Side-chain requirements of a minibinder against a DUF6969 family protein

The target was a DUF6969 family protein from the Brucella/Ochrobactrum group, possibly a single domain of it, with this sequence: MISSAAKERAAQEMAYCENILAKSGSGVLLRILPAQGLKTWKHYPEKDVYDHATGAQWYYHCHDDAERQGEHGHFHCFVRPDGPESSPCHLIAISVDARGKLRRLFTVNQWVVGDQWYDAERTNGYLERFNIELADPDFLVNRWLTAVVTQYEAEIIRLNLERDSYVESLGRDISDVGSDRNIEILSALKL

Its binding site combined helical surfaces with a neighbouring loop. The starting design was a 65-residue minibinder: MRRKYSKQTIENIKMMILYRFGVDPEKVDKVYDLVIDKIDERGVDLSDVKSLLEVIDEFKDEYQV

In silico complex, binder last:
Amino acid sequence: MISSAAKERAAQEMAYCENILAKSGSGVLLRILPAQGLKTWKHYPEKDVYDHATGAQWYYHCHDDAERQGEHGHFHCFVRPDGPESSPCHLIAISVDARGKLRRLFTVNQWVVGDQWYDAERTNGYLERFNIELADPDFLVNRWLTAVVTQYEAEIIRLNLERDSYVESLGRDISDVGSDRNIEILSALKL
Amino acid sequence: MRRKYSKQTIENIKMMILYRFGVDPEKVDKVYDLVIDKIDERGVDLSDVKSLLEVIDEFKDEYQV
């Protein structure tokens, strides 16, 4: 678990990135979404962001309808622990409103992102590797998202533990749970 | 001088300048021109964040004037 000083630095970095974007007439979502609209695109950027130095990966998914009140969409954050050809480990989903403000942290069932199942111990062991130091698609968004994951490390750790406790409480075979489309969000925290 | 960069790339480099030196819209445009000329001169890979930030840092004095 990161130090109080490291959490403070992450919070400052998050706020700094947001301030620069705002004062420049922009925002986290405006920097990554296509100008022609969102209806035809499922992943933003179209090819997921992948940092070869850390194995960190992310994409944004927006909702075409307003079914999730107050949310525009969410980032999915992963690490590929064994290189670009290995199965990604989903760390957390981070939802934002239409202004790019944080709303929820949540974990999802295996079918949602199609990853291999990693238990909470392994998942949380990869969390410190989530660091995107790339210019593309946008440098500030990459630093902002990294700062969010770092700042909320303790909450994400707890959510992955709750995820596994919930799955265990169902008393079903894990592969059966993982493919059950009636089970989507496994744990969540409103921010 | 020939334009080689998309609008998104230009804006991203300007945001990196603002990240390094703070928000000043009037100064960012002047420093951007110097930075892009140096990037072209050296053949810096636009995917190489470390090299981009190093080029940007060379123009600190120009930004703070």

On the target, the helical part of the site presented the hydrophobic side chains of Y16, I20, F139 and L140, together with the charged E13, K23 and R31, while the loop included E133 to D138. The binder engaged this surface mainly through its first helix.

Nothing was measured in a laboratory: structures and effects alike were computational predictions. Each candidate was made from, and compared with, the best design so far, called the template. All mutations were in the binder.

The first candidate, N12H, replaced a first-helix asparagine that hydrogen-bonded to the target backbone at A135 and F139. The mutation was predicted to diminish binding greatly. The binder could no longer be placed reliably on the target, suggesting that an imidazole ring was a poor substitute for the compact amide.

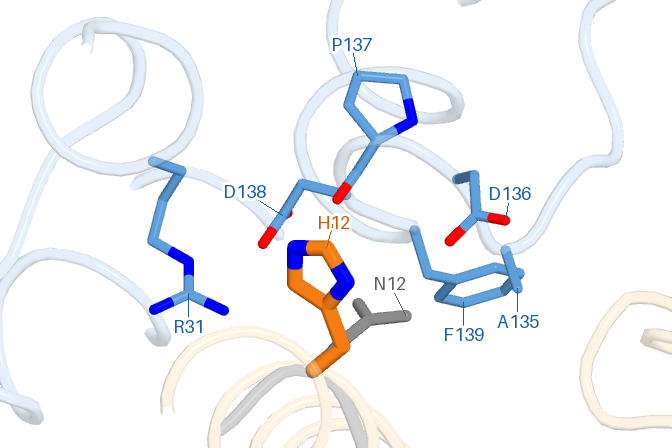
N12H overlaid on the template's pose near target A135 and F139, with the old side chain in gray, the new one in orange and target residues in blue. Each close-up shows one of several predicted models, with close polar atoms joined by dashes; some don't hold up in repeat predictions, and the text doesn't count them.

E11Q removed the charge from the adjacent glutamate, which formed a salt bridge with target R31. The change was predicted to be neutral. Glutamine still rested against R31, and binder N12 gained hydrogen bonds to target D136 and the backbone of P137, which may have offset the lost ion pair.

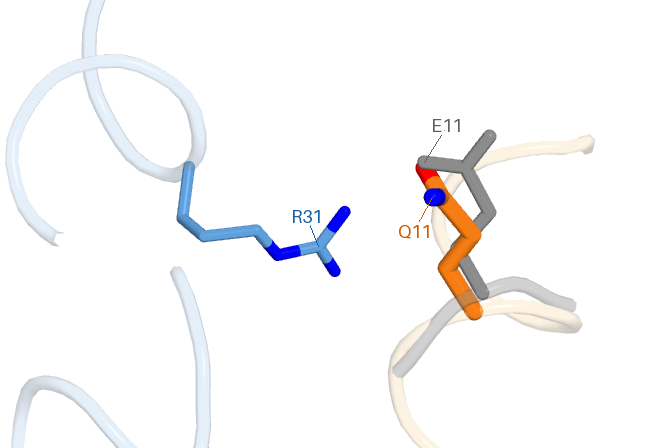
E11Q beside target R31.

M15W+Y19W placed two tryptophans in the first helix. M15 had lain against target S24 and L140, while Y19 had hydrogen-bonded to E13 and contacted Y16, I20, F139 and L140. The modelled interaction became much weaker. The binder shifted, with W15 occupying much of the tyrosine's former site and W19 moving to target E133, F139 and R143, while binder L18 and V23 lost contact with I20. The original arrangement probably could not accommodate the added bulk, although neither mutation was tested alone.

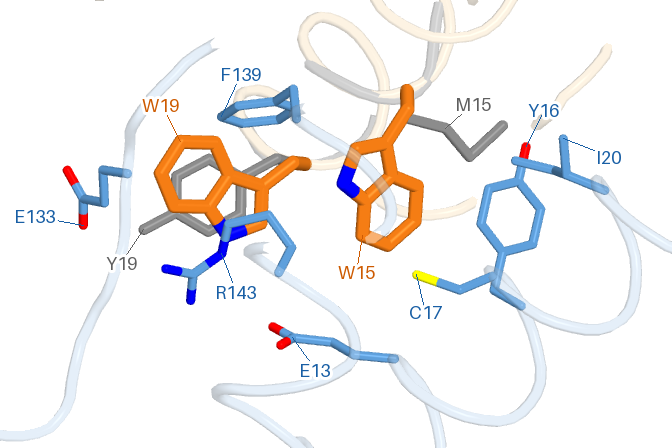
M15W+Y19W, with the template overlaid on the new pose, near target Y16, I20, F139 and R143.

In the third helix, V49I enlarged a valine that sat against target L134, A135 and F139. This candidate was expected to be a weaker binder. Isoleucine kept the same partners, and binder N12 gained hydrogen bonds, but M15 lost contact with target S24. The extra carbon may have altered how the binder sat, though the contacts offered no clear explanation.

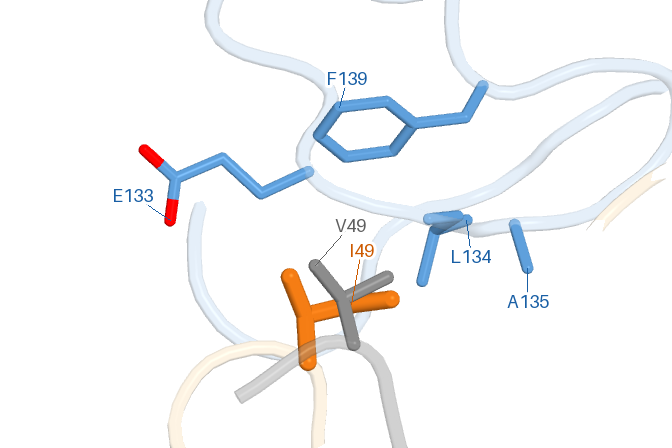
V49I with target E133, L134, A135 and F139.

V23G removed a side chain that contacted target I20 and K23 from the loop after the first helix. It was predicted to boost binding, and the candidate became the template. Glycine only grazed K23, so added contact did not account for the gain. Its small size or backbone freedom may have let the loop settle more comfortably beside the target helix.

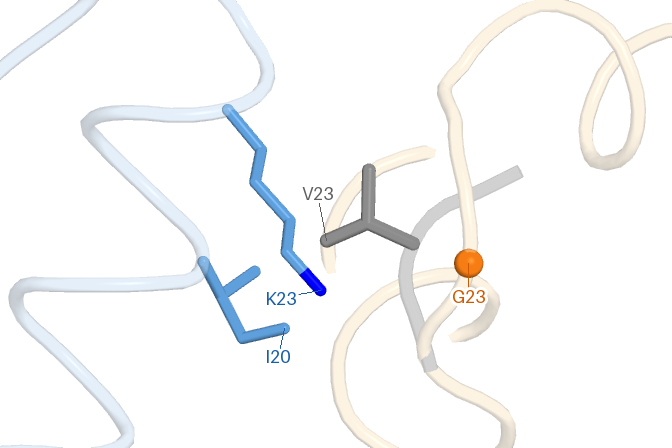
V23G beside target I20 and K23.

V55A shortened a third-helix residue that had no persistent contact with the target. The modelled interaction was essentially unchanged. Alanine likewise stayed out of the interface, which probably explained the tolerance, although binder Y19 picked up a contact with target I20.

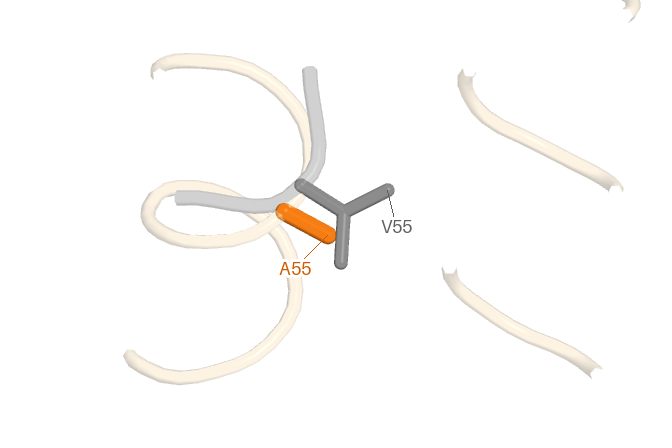
V55A, with no target residue near enough to be drawn.

M16W exchanged a first-helix methionine that leaned on target F139 for tryptophan. This was predicted to be strongly deleterious, and no dependable binding arrangement emerged. Methionine can bend around an aromatic ring, whereas the broad, rigid indole probably could not fit the available space.

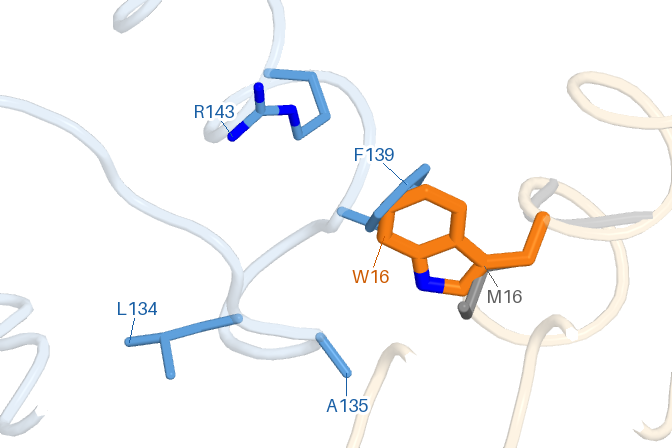
M16W overlaid on the template's pose near target L134, A135, F139 and R143.

L18V+G22L altered a first-helix leucine that contacted target I20 and a loop glycine that lightly brushed Y16. A much weaker binder was expected. V18 still met I20, L22 lay against Y16, and both made backbone hydrogen bonds with Y16, while binder M15 lost target S24. The added contacts evidently did not ensure a better fit. Valine's lower helix propensity or the loss of a flexible glycine could have been responsible, but the two effects were not separated.

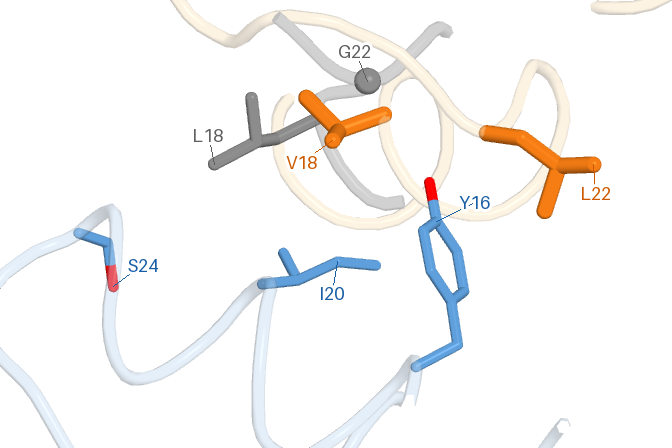
L18V+G22L with target Y16, I20 and S24.

Y19F removed the hydroxyl from the tyrosine that hydrogen-bonded to target E13 and nestled among Y16, F139 and L140. Predicted binding diminished sharply, and the binder's position became uncertain. Because the ring was retained, the result pointed to the hydroxyl, whose bond to E13 probably fixed the ring within its hydrophobic surroundings.

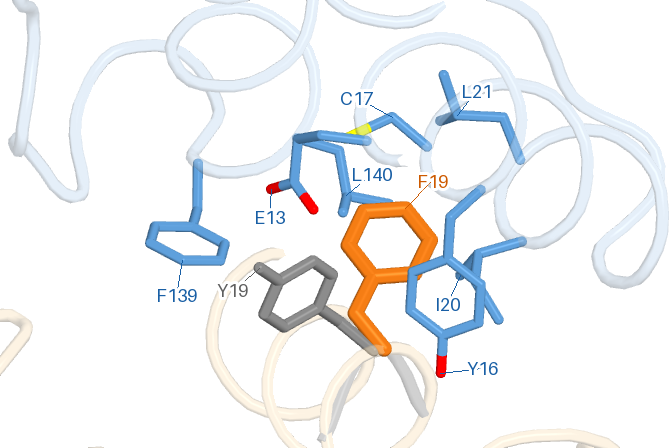
Y19F overlaid on the template's pose near target E13, Y16, I20, F139 and L140.

L46Y introduced an aromatic ring at a loop position that had only marginal contact with target A135. The predicted effect was neutral. Tyrosine made fuller contact with A135, but covering this small, apparently peripheral residue seemed to add little.

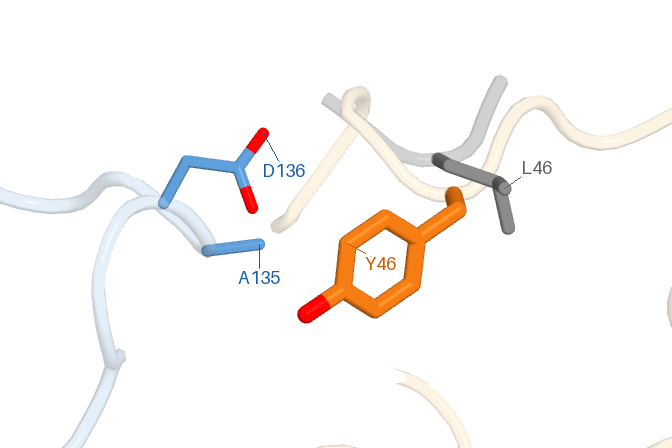
L46Y beside target A135 and D136.

N12S+L46F changed both the asparagine bonded to the backbone of target A135 and F139 and the leucine that skimmed A135. The modelled interaction weakened greatly, leaving no reliable placement. Serine was the likelier cause, since position 46 had tolerated an aromatic ring and a short hydroxyl side chain would struggle to bridge the same backbone groups. Neither mutation was isolated, however.

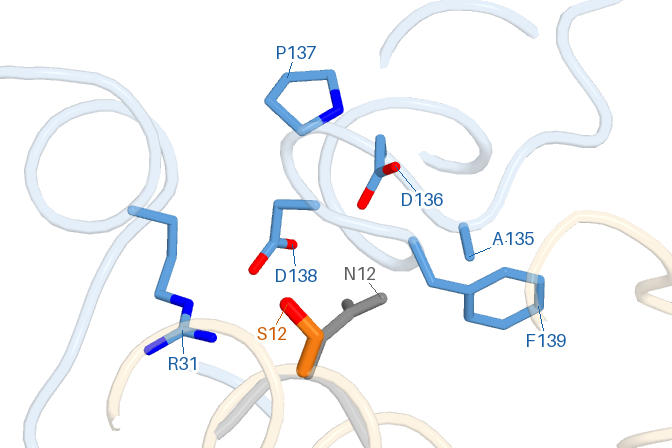
N12S, from N12S+L46F, overlaid on the template's pose near target A135 and F139.

E11K reversed the charge of the glutamate paired with target R31. The mutation was predicted to be deleterious. Lysine remained against R31, bringing two positive charges together, and binder N12 lost its bond to the backbone of target F139 while gaining one to D136. Since glutamine had been tolerated, repulsion or the disturbance of N12 was a more plausible cause than loss of the salt bridge alone.

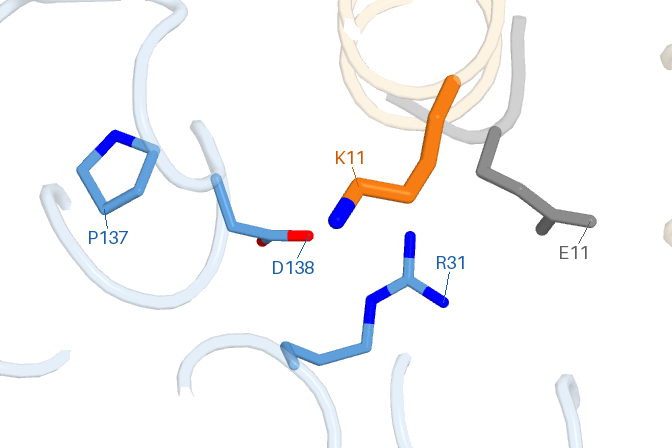
E11K with target R31, P137 and D138.

Q8K+M15S changed two first-helix residues. In the template, Q8 only just reached target P137, and M15 rested on S24 and L140. This candidate was expected to be a stronger binder and became the template, with V23G retained. K8 lay along P137 and hydrogen-bonded to its backbone, while S15 kept contact with L140 and formed a hydrogen bond to target R31. Binder L18 also gained a backbone hydrogen bond with target Y16, and Y19 made contact with I20. The new polar bonds, or closer seating of the helix allowed by the smaller serine, may have helped, but the gain could be assigned only to the pair.

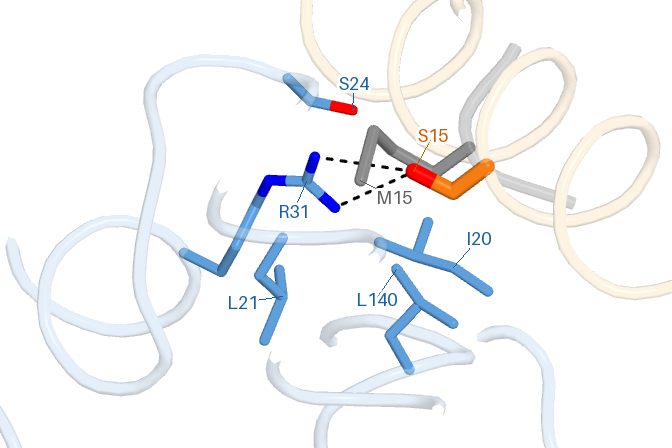
M15S, from Q8K+M15S, near target S24, R31 and L140.

N12H was then tested on this template, where the asparagine still bonded to the backbone of target A135 and F139. It was again predicted to diminish binding greatly. This time histidine kept both bonds and pressed against target A135, D138 and F139, but binder K8 lost its packing with P137 and L18 its backbone bond with Y16. The larger ring may have satisfied its local partners at the expense of the fit along the helix.

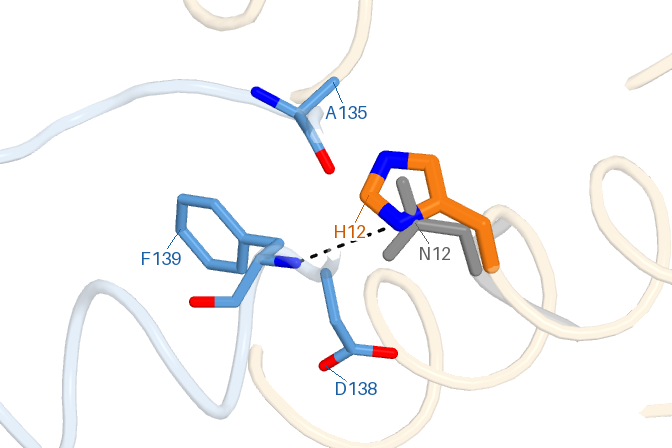
N12H with target A135, D138 and F139.

E11Q was also repeated, with the glutamate now salt-bridged to target R31 and close to the negatively charged D138. Predicted binding stayed about the same. Glutamine remained against R31, while binder K8 lost its packing with target P137. Removing an attraction and a repulsion together may have left little net change.

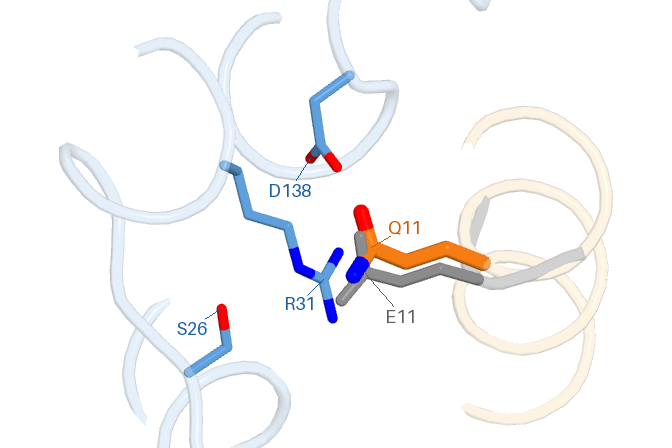
E11Q with target S26, R31 and D138.

E11Q+S47H combined the same replacement of the R31-paired glutamate with a mutation of a loop serine that scarcely reached target A135. The pair was predicted to be neutral. Q11 again contacted R31, and H47 hydrogen-bonded to target D136. As E11Q alone had been neutral, the new bond apparently contributed little, perhaps because water competed for the same groups.

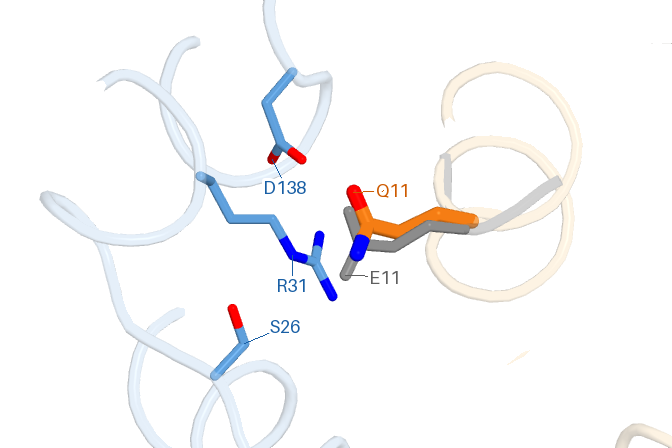
E11Q, from E11Q+S47H, with target S26, R31 and D138.

The best design overall therefore carried Q8K+M15S+V23G. Its interface was predicted with confidence, and it was expected to be a much stronger binder than the starting design. Its sequence was: MRRKYSKKTIENIKSMILYRFGGDPEKVDKVYDLVIDKIDERGVDLSDVKSLLEVIDEFKDEYQV

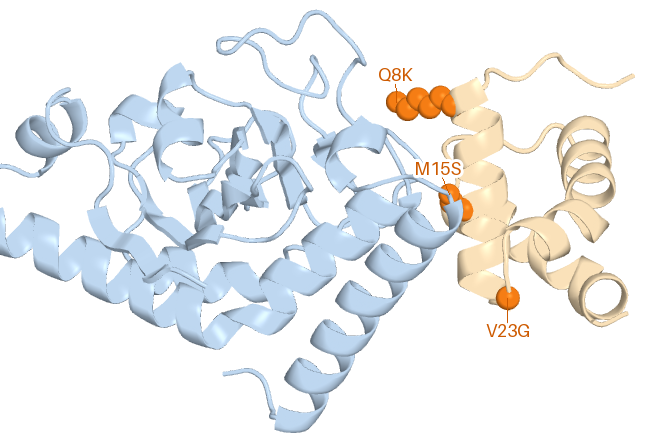
The final complex, with the target in pale blue, the binder in pale orange and side chains that differ from the starting design as orange spheres.

Taken together, the predictions favored a binder whose first helix was anchored by N12 and Y19. Position 12 called for a compact amide bonded to the target backbone at A135 and F139. Position 19 called for tyrosine, with its ring among target Y16, I20, F139 and L140 and its hydroxyl available to E13. Around target F139, a flexible methionine at binder position 16 and a valine at 49 were preferred to the larger residues tried, while leucine at 18 covered target I20. Predicted binding improved with glycine at 23, and with the combination of lysine at 8 and serine at 15, which reached target P137 and R31 respectively.

The predictions disfavored extra bulk at binder positions 12, 16 and 49, loss of the Y19 hydroxyl, and the pairs M15W+Y19W, L18V+G22L and N12S+L46F. Position 11 accepted glutamate or glutamine, but a positive charge facing target R31 was unfavorable. Positions 46, 47 and 55 tolerated the changes tried without benefit. In these models, the target appeared to reward close fit and well-placed hydrogen bonds more than additional contact.